# An antibody Fv against a TIGR01244 family phosphatase

An arginine near the start of a helix stood out in this largely acidic site on a TIGR01244 family phosphatase from Alloalcanivorax. Both domains of the starting antibody Fv reached it. Nothing was tested at the bench, and all structures and binding outcomes here were a model's predictions.

Target sequence: MSDVTHLTPDLAVSPQLRPEDMAGLARAGFRVVINNRPDGESEDQPDHRTMEEAARAAGLAYHYQPVVASEIDDDDARRFAELIRQQPGPVLAFCRTGNRCGKLWERARTLNP

Starting design: VH: QVQLQQSDAELVKPGASVKISCKASGYTFTDFSMHWAKQKPEQGLEWIGYIVPNLLTTKYNEKFKGKATLTADKSSSTAYMQLNSLTSEDSAVYFCKRNIFKHWGQGTTLTVSS VL: DIQMTQSPASLSVSVGETVTITCRASENNPYFLAWYQQKQGKSPQLLVYATSKLIDGVPSRFSGSGSGTQYSLKINSLQSEDFGSYYCQHHSPYSDTFGGGTRLEIK

Predicted structure:
């Protein structure tokens, strides 16, 4: 919870989550989790299907939109912003540190100010 | 040291069932999905399905529904694949694999002989 | 289901040559792709994940690239230990699919 950085009232970003964090996110009022971290970036990284299972068990919607930080393009940013716009409530996006999620959002705002 | 140790090769008759095991060590078993793949000689790999050991959620390639059943035992960190109603088309090497990381089991050769 | 078309199916090449293997998804799939090497009689070994990230210990002569529906594995200055089979694999929320494989043989 203290690791969450709010970018807008409806979007926050976070470093890598664990499956057991999902219940706490639901209690904090989040409705949606977006995973921007490709599987396999570290040996101990829970994989996206395990994170999906945990999110769904906590009543959260879950989306896997992995991006490689050095390869983020306009299409990545558009998909990210469109996904967020479609959601019924507050979104938590995560990657390794949260920075990648922030870059996606900033680029999306530039494309459609 | 991540290791996936599969059970020994099997020779079985058509119509039988077999259960192949994959014992995991060196990592948190419940943090990763376990995948299974089939490889016939001189052919490519076919994805069969996965199980997420944490809550035992499964997903199957449609081709293998009814053929394969995936289970896991958290207390022994072991995943299992049962293959039913075996025919000669099921003769292959079967691999378990931790999701996208480099960790594959050594393979289990299944021979279905009439 | 997403279909993966891997090409070529086989190549005969000499040590020192540069090789490119490609995979194409049947639809635009924005998620990541992995490449594996398999030696005869062994399990596949991961070379590249997330399209372009090399696994630690993989020689830098290997590189992955691509986006959308088109992906490539390139091997510069091929060495004798690089012969074997190569597979792409695509992970998405909707499918896990292997390409048909590429057998790389000594000319």
């Amino acid at each position: 919870m203290s690791d969450v950085t709010h970018l807008t009232p409806d979007l926050a970003v976070s470093p890598q989550l664990r499956p057991e964090d999902m219940a706490g996110l639901a209690r904090a009022g989040f409705r949606v989790v977006i995973n921007n971290r490709p599987d396999g970036e570290s040996e101990d990284q829970p994989d996206h299907r395990t994170m999906e299972e945990a999110a769904r068990a906590a009543g959260l919607a879950y989306h896997y939109q992995p991006v490689v930080a050095s390869e983020i393009d306009d299409d990545d940013a558009r998909r990210f912003a469109e996904l967020i716009r479609q959601q019924p409530g507050p979104v938590l996006a995560f990657c390794r540190t949260g920075n990648r999620c922030g870059k996606l959002w900033e680029r999306a705002r530039t494309l459609n100010p | 040291q991540v290791q996936l140790q599969q059970s020994d090769a099997e020779l079985v008759k058509p119509g039988a069932s077999v259960k192949i095991s994959c014992k995991a060590s060196g990592y948190t078993f419940t943090d990763f999905s376990m995948h299974w793949a089939k490889q016939k000689p001189e052919q490519g790999l076919e994805w069969i399905g996965y199980i997420v050991p944490n809550l035992l959620t499964t997903k199957y390639n449609e081709k293998f529904k009814g053929k394969a059943t995936l289970t896991a035992d958290k207390s022994s960190s072991t995943a299992y694949m049962q293959l039913n109603s075996l025919t000669s088309e099921d003769s292959a090497v079967y691999f378990c694999k931790r999701n996208i990381f480099k960790h594959w089991g050594q393979g289990t050769t299944l021979t279905v002989s009439s | 289901d997403i279909q993966m078309t891997q090409s070529p199916a086989s190549l005969s090449v000499s040590v020192g040559e540069t090789v490119t293997i490609t995979c194409r998804a049947s639809e635009n799939n924005p998620y990541f792709l992995a490449w594996y090497q398999q030696k005869q009689g062994k399990s596949p070994q991961l070379l590249v994940y997330a399209t372009s990230k090399l696994i630690d210990g993989v020689p830098s002569r290997f590189s992955g690239s691509g986006s959308g529906t088109q992906y490539s594995l390139k091997i510069n200055s091929l060495q004798s230990e690089d012969f074997g089979s190569y597979y792409c694999q695509h992970h998405s929320p909707y499918s896990d699919t292997f390409g048909g494989g590429t057998r790389l043989e000594i000319k």

Binder residues carry a VH or VL label and are numbered sequentially along each chain; unlabelled residues, such as that arginine, Arg49, belong to the target. Each variant was built on and compared with the incumbent, the best design so far.

## CDR-H1 and the light-chain loops

Variant 1 combined VH p.Asp31Phe/p.His35Ser/p.Phe101Val with VL p.Asp96Val. VH Asp31 had formed a salt bridge with Arg18, and VL Asp96 another with Arg49. VH Phe101 had rested on Gly40, while VH His35 had only grazed Arg49. Computed binding went down sharply, and the starting design stayed. The model could not place the variant reliably, but removing the countercharge to Arg49 was one plausible cause.

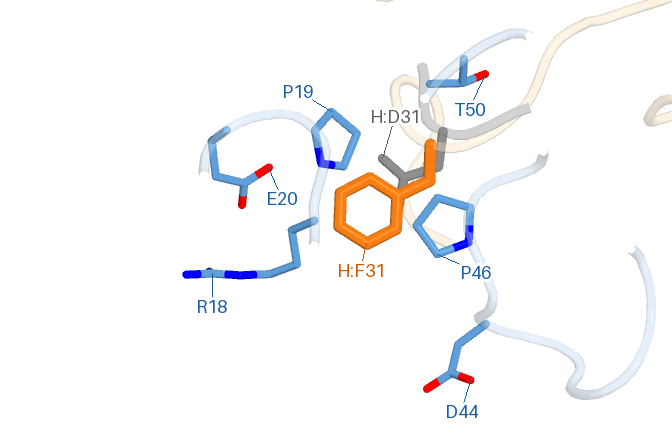
VH p.Asp31Phe near Arg18, Pro19 and Pro46, with the old side chain gray, the new one orange and target residues blue. The close-ups each come from a single predicted structure, whose polar contacts are dashed; a bond that most other predictions lack is treated as absent in the text.

Variant 2 paired VH p.Asp31Phe with VL p.Tyr31Lys/p.Pro93Lys. Besides pairing with Arg18, VH Asp31 had touched Pro46 and hydrogen-bonded through its backbone to Asp47 and Thr50. VL Tyr31 had lain against Tyr64 and Pro66, and VL Pro93 had brushed Arg49 and Tyr64. The edits were predicted to stabilize the complex and were carried forward.

VH Phe31 gave up the salt bridge but kept the backbone bonds and covered both Pro19 and Pro46, whose rings suit an aromatic partner. VL Lys31 formed salt bridges with Asp73 and Asp76 and bonded to the Glu71 backbone, while VL Lys93 made little contact. Either the ring or the new charge pairs could have supplied the gain.

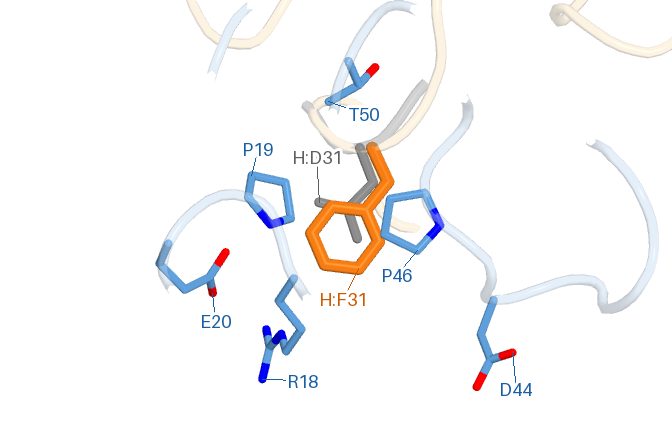
VH p.Asp31Phe among Arg18, Pro19, Pro46 and Thr50.

## The heavy-chain loops along the acidic loop and helix

Variant 3 introduced VH p.Asn99Ile/p.Ile100Gly into CDR-H3, where VH Asn99 had contacted Asp47 and VH Ile100 had just reached Gly40. It was inferior by the score and was dropped. VH Ile99 touched Asp39 as well as Asp47, and VH Gly100 still skimmed Gly40, so the contacts did not explain the decline. Glycine may have loosened the loop.

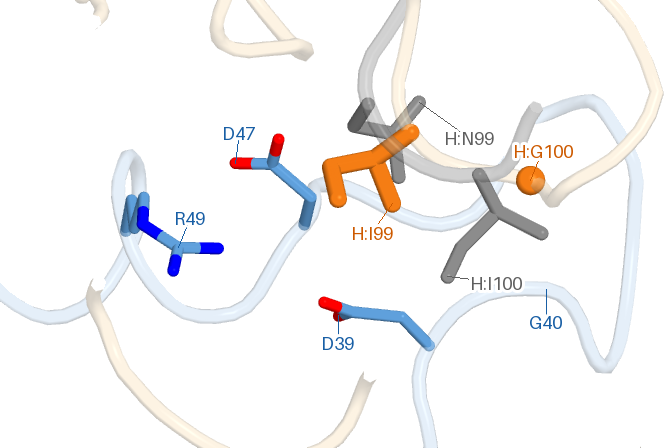
VH p.Asn99Ile/p.Ile100Gly beside Asp39, Gly40, Asp47 and Arg49.

Variant 4 carried VH p.Phe31Val/p.Leu55Ile/p.Thr57Ser. VH Phe31 had covered the two target prolines, while VH Leu55 and VH Thr57 in CDR-H2 had pressed against Glu53 and hydrogen-bonded to it. The combination was predicted to destabilize the complex greatly, leaving the incumbent in place. No dependable structure emerged, though the two smaller side chains may have covered too little surface.

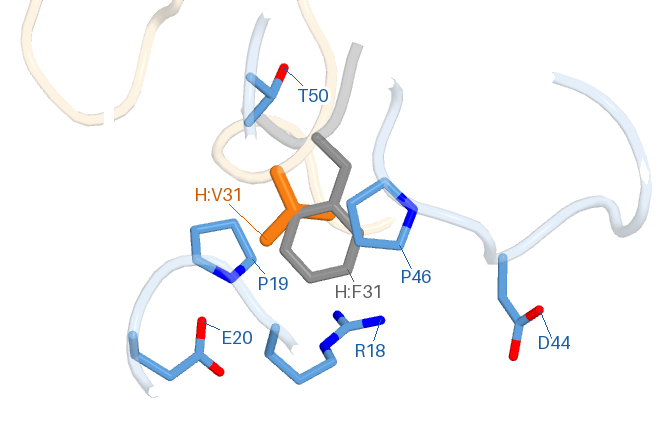
VH p.Phe31Val with Arg18, Pro19 and Pro46.

In variant 5, VH p.Phe31Asp/p.Phe32Tyr changed neighbouring rings in CDR-H1, which had rested on the prolines and on Gln45 and Asp47, respectively. Computed binding went far down, and neither edit was kept. The binding mode was uncertain. Aspartate had been compatible with docking in the starting design, so the added tyrosine hydroxyl may have contributed.

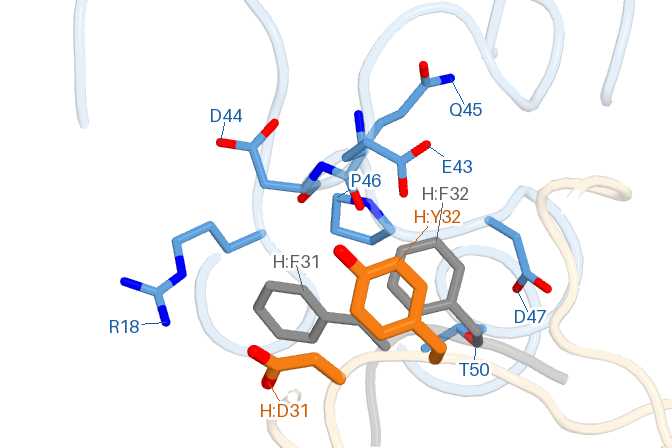
VH p.Phe31Asp/p.Phe32Tyr laid onto the earlier design's pose, near Arg18, Gln45, Pro46 and Asp47.

Variant 6 made the edits VH p.Tyr50Arg/p.Leu55Val. VH Tyr50 had lain against Arg49 and hydrogen-bonded to it, and VH Leu55 had contacted Glu53. By the score it was far inferior, and it was discarded. Without a trustworthy pose, repulsion between the new arginine and Arg49 remained only a reasonable guess.

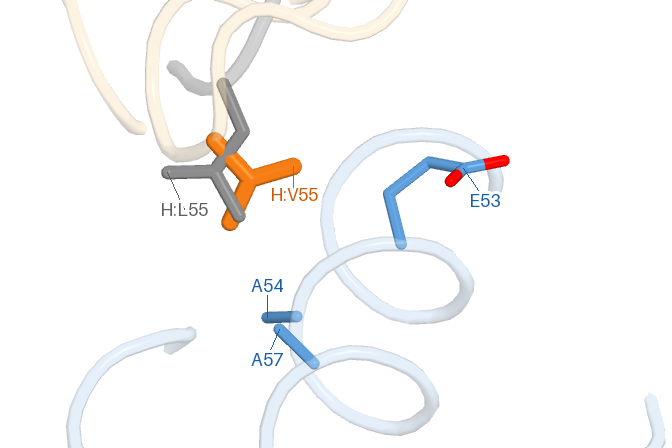
VH p.Leu55Val facing Glu53, Ala54 and Ala57.

Variant 7 joined VH p.Leu55Ile/p.Ile100Leu to VL p.Tyr94Trp. VH Leu55 had leaned on Glu53, whereas VH Ile100 and VL Tyr94 had only brushed Gly40 and Arg49, respectively. A large predicted destabilization left the incumbent standing. The model found no convincing arrangement; even these conservative edits changed branching or bulk, which may have disturbed the fit.

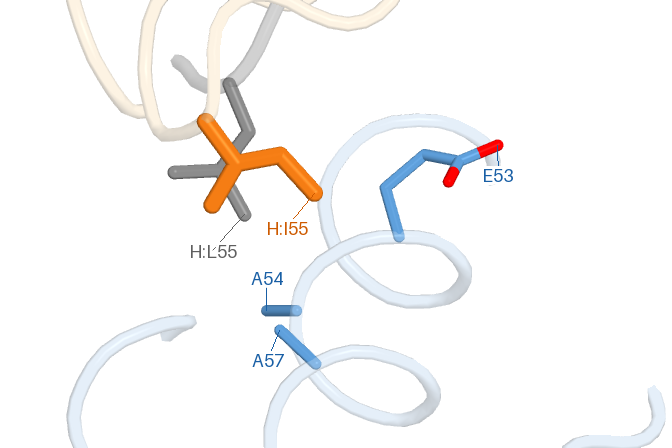
VH p.Leu55Ile next to Glu53, Ala54 and Ala57.

Variant 8, VH p.Leu55Asp/p.Ile100Met, replaced the same leucine on Glu53 and isoleucine near Gly40. Computed binding went down steeply, and the variant was set aside. Its contacts could not be assigned, but an aspartate beside Glu53 would be expected to repel it.

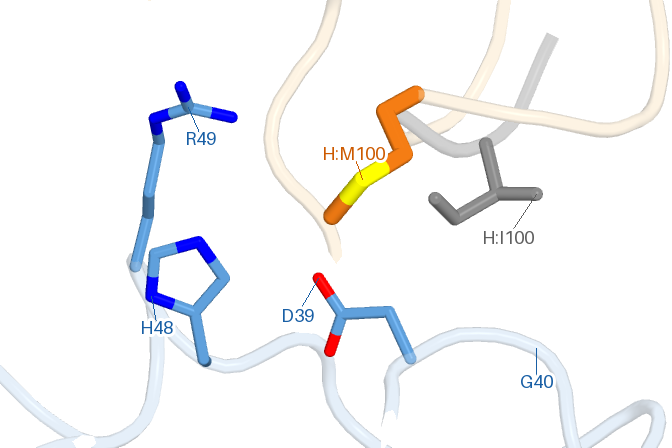
VH p.Ile100Met near Asp39, Gly40, His48 and Arg49.

Variant 9 contained VH p.Ser33Gly/p.Leu55Phe. VH Ser33 had bonded to Asp47 through both backbone and hydroxyl and had touched Arg49; VH Leu55 had met Glu53. This pair was far inferior by the score and was not retained. Its placement was unresolved, and the missing hydroxyl may have mattered. Every variant altering VH Leu55 had fared badly, suggesting a preference for leucine, although each also carried other edits.

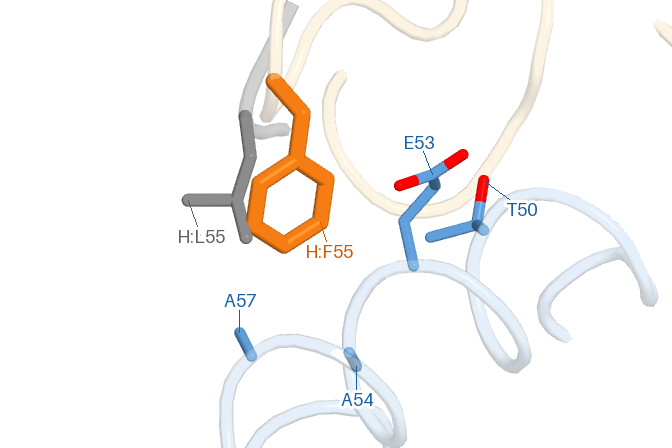
VH p.Leu55Phe alongside Thr50, Glu53, Ala54 and Ala57.

## Around Glu53, Arg49 and Pro66

Variant 10 coupled VH p.Thr57Ile with VL p.Ser95Pro. VH Thr57 had bonded to Glu53 through backbone and side chain, and VL Ser95 had grazed Arg49. The edits were predicted to destabilize the complex strongly and were dropped. VH Ile57 touched Glu53 without those bonds, and VL Pro95 made no lasting contact. Arg49 also lost its hydrogen bond with VH Tyr50 and its contact with VH Val52, perhaps because proline reshaped nearby CDR-L3.

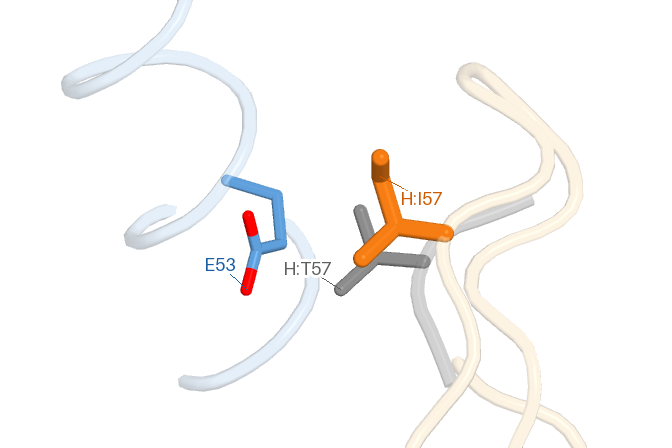
VH p.Thr57Ile beside Glu53.

Variant 11 carried VL p.Phe32Lys/p.Ser95Pro. VL Phe32 had spread across Pro38, Pro66, Val67 and Val68, while VL Ser95 had sat at the edge of Arg49. Computed binding went down heavily, so the incumbent held. No reliable pose was obtained. Lysine probably suited that nonpolar patch poorly, though the proline shared with variant 10 was also suspect.

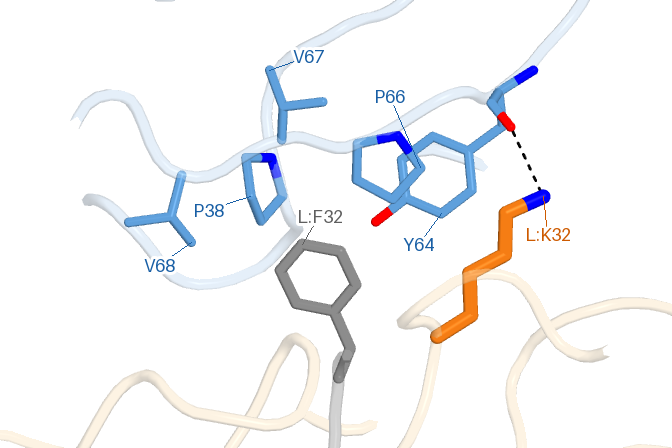
VL p.Phe32Lys among Pro38, Tyr64, Pro66, Val67 and Val68.

Variant 12 brought together VH p.Thr57Val/p.Asn99Ile and VL p.Pro30Arg/p.Phe32Ile. VH Thr57 had bonded to Glu53, VH Asn99 had touched Asp47, and VL Phe32 had covered the nonpolar patch; VL Pro30 had lacked a consistent partner. The variant was superior by the score and became the incumbent.

VH Ile99 spanned Asp39, Asp47 and Arg49, VL Ile32 lay on Tyr64 and Pro66, and VL Tyr49 gained a bond to the Gly40 backbone. The gains apparently outweighed both the lost CDR-H2 hydrogen bonds to Glu53, which VH Val57 merely touched, and the closeness of VL Arg30 to the like-charged Arg79. In hindsight, VH Gly100 seemed the likelier liability in variant 3, and losing the threonine's bonds seemed insufficient to explain variant 10.

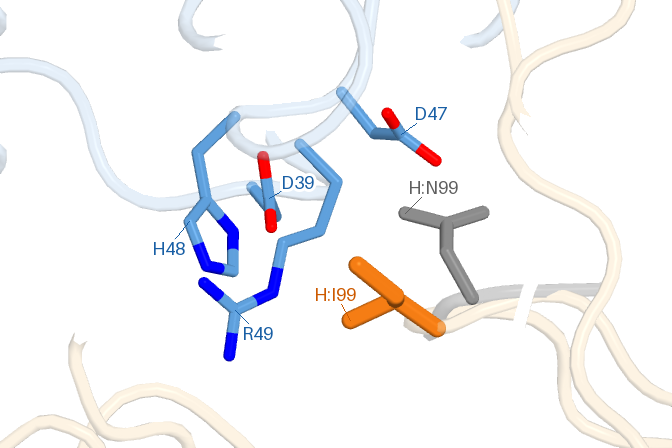
VH p.Asn99Ile with Asp39, Asp47, His48 and Arg49.

Variant 13 combined VH p.Asn54Ser with VL p.Asp96Trp. VH Asn54 had lightly touched Pro19 and Thr50, and VL Asp96 had held its salt bridge with Arg49. The predicted destabilization was large, and both edits were rejected. The geometry was undetermined, but putting a bulky neutral ring in place of the arginine's countercharge was the likelier cause, echoing variant 1.

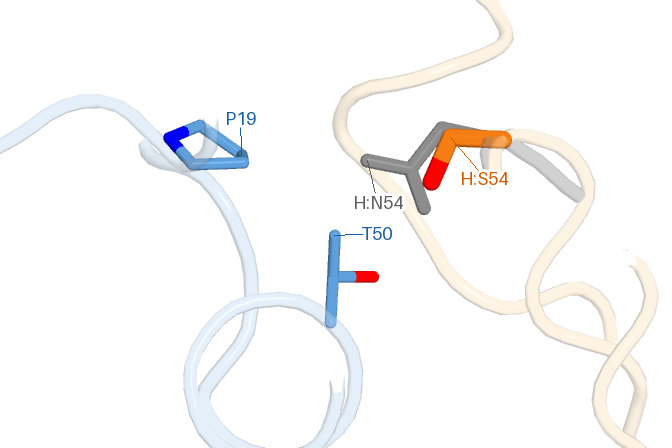
VH p.Asn54Ser near Pro19 and Thr50.

## The flanks at Pro19 and Asp76

Variant 14 comprised VH p.Phe31Gly/p.Ile99Asn and VL p.Lys31Tyr/p.Ile32Phe. VH Phe31 had covered Pro19 and Pro46, and VH Ile99 had spanned Asp39, Asp47 and Arg49. VL Lys31 had paired with Asp73 and Asp76, beside VL Ile32 on Tyr64 and Pro66. The result was far inferior by the score, and the incumbent remained.

VH Gly31 scarcely reached the target, and VH Asn99 bonded to Asp39 but left Arg49. VL Tyr31 lay along Pro66 to Val68 and hydrogen-bonded to Asp76, while VL Phe32 kept the isoleucine's partners. The new contacts presumably could not repay the missing CDR-H1 ring and salt bridges.

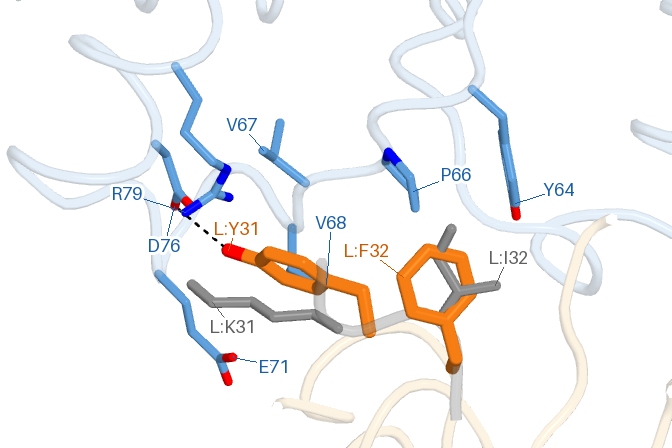
VL p.Lys31Tyr/p.Ile32Phe by Tyr64, Pro66, Val68 and Asp76.

Variant 15 paired VH p.Phe31Trp, at the ring on the prolines, with VL p.Ser52Asp, at a CDR-L2 serine that had hydrogen-bonded to Glu71. Computed binding went down markedly, and the pair was discarded. VH Trp31 kept the old contacts and added Arg18 and a bond to Glu20. However, VL Asp52 lost hold of the target, and the VL Lys31 salt bridges disappeared. Repulsion from this acidic flank seemed a better explanation than the larger ring.

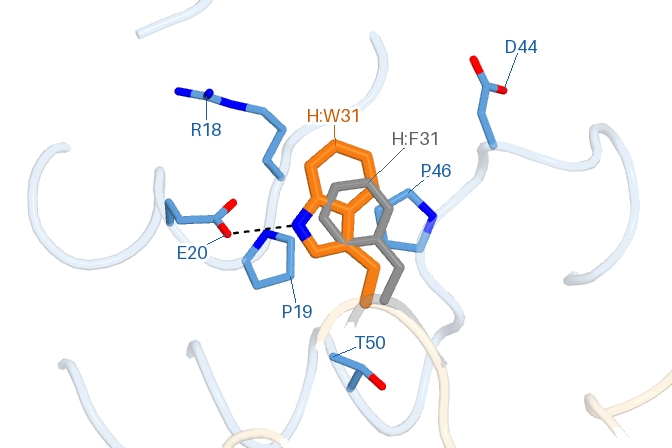
VH p.Phe31Trp amid Arg18, Pro19, Glu20 and Pro46.

## CDR-L3 and the heavy chain around Asp47 to Arg49

Variant 16 introduced VL p.His91Ile/p.Asp96Glu. VL His91 had rested on His48, and VL Asp96 had paired with Arg49. These edits were predicted to destabilize the complex severely and were not kept. VL Glu96 preserved the salt bridge, but VL Ile91 made no persistent contact and VL Lys31 lost its acidic partners. Charge alone was apparently insufficient; the longer acid or the missing histidine may have shifted the light chain.

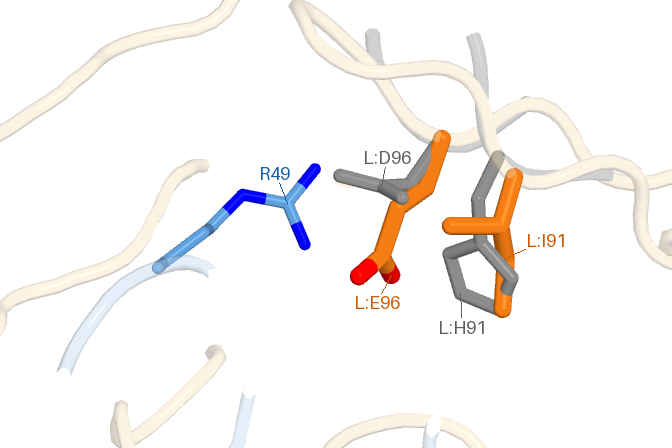
VL p.His91Ile/p.Asp96Glu near Arg49, with the old binder laid onto the new pose.

Variant 17 made the edits VL p.Asn29Ile/p.Ser92Val. VL Asn29 had lacked a regular target contact, and VL Ser92 had bonded through its backbone to Arg49. Computed binding went up, making this the incumbent. VL Ile29 stayed off the target and VL Val92 only grazed Arg49, but neighbours gained hydrogen bonds: VL Arg30 to the Tyr64 backbone, the VL His91 backbone to His48, and VL Tyr94 to Glu52. The benefit was probably indirect, through loop shape.

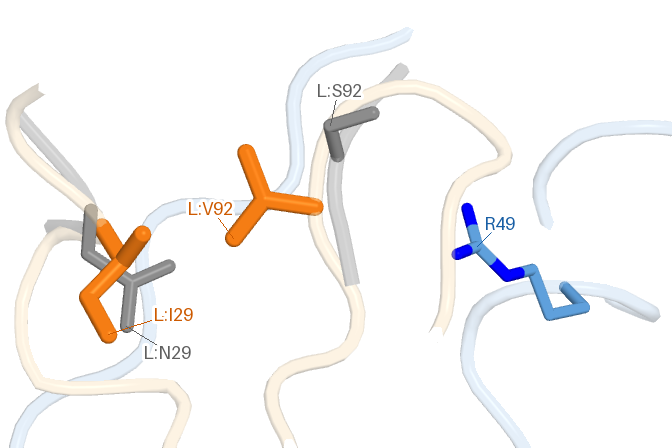
VL p.Asn29Ile/p.Ser92Val shown with Arg49.

Variant 18, VH p.Phe31Gly/p.Ile99Gly, removed a ring that had covered Arg18, Pro19 and Pro46 and an isoleucine that had spanned Asp39, Asp47 and Arg49. It was far inferior by the score and was rejected. VH Gly31 hardly met the target, VH Gly99 had no stable partner, and VH Ser33 and VH Val52 came away from Arg49. Lost packing and added flexibility probably both contributed.

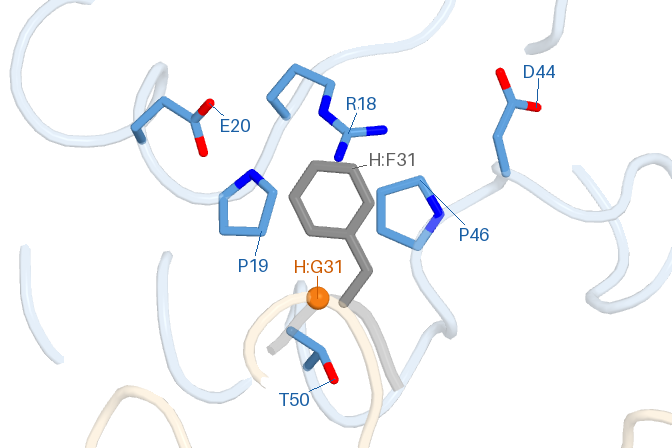
VH p.Phe31Gly opposite Arg18, Pro19, Pro46 and Thr50.

## The interface as a whole

The best design was variant 17, far superior to the start by the score and with a confidently predicted interface. It carried VH p.Asp31Phe/p.Thr57Val/p.Asn99Ile and VL p.Asn29Ile/p.Pro30Arg/p.Tyr31Lys/p.Phe32Ile/p.Ser92Val/p.Pro93Lys.

Final design: VH: QVQLQQSDAELVKPGASVKISCKASGYTFTFFSMHWAKQKPEQGLEWIGYIVPNLLVTKYNEKFKGKATLTADKSSSTAYMQLNSLTSEDSAVYFCKRIIFKHWGQGTTLTVSS VL: DIQMTQSPASLSVSVGETVTITCRASENIRKILAWYQQKQGKSPQLLVYATSKLIDGVPSRFSGSGSGTQYSLKINSLQSEDFGSYYCQHHVKYSDTFGGGTRLEIK

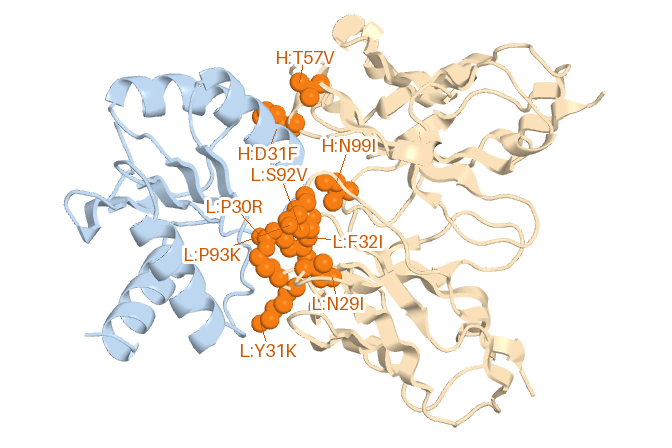
The whole final complex, with the target pale blue, the binder pale orange and side chains that differ from the start as orange spheres.

No edit was tried alone, so preferences at single positions remained inferences. At the centre, the predictions favored surrounding Arg49 with a short acid at VL 96, a tyrosine at VH 50, a branched nonpolar side chain at VH 99 and backbone hydrogen bonds from CDR-L3, while VH Ser33 held Asp47. On the flanks, they favored an aromatic ring at VH 31 over Pro19 and Pro46, a positive charge at VL 31 facing Asp73 and Asp76, and a nonpolar residue at VL 32 on Pro66. Against Glu53, packing by VH Leu55 and VH Val57 appeared sufficient.

The predictions disfavored variants that put glycine in the contacting heavy-chain loops, proline at VL 95 or lysine on the nonpolar patch. They also disfavored those that replaced VH Leu55 or VL Asp96, or brought a like charge up to Arg49, Glu53 or Glu71.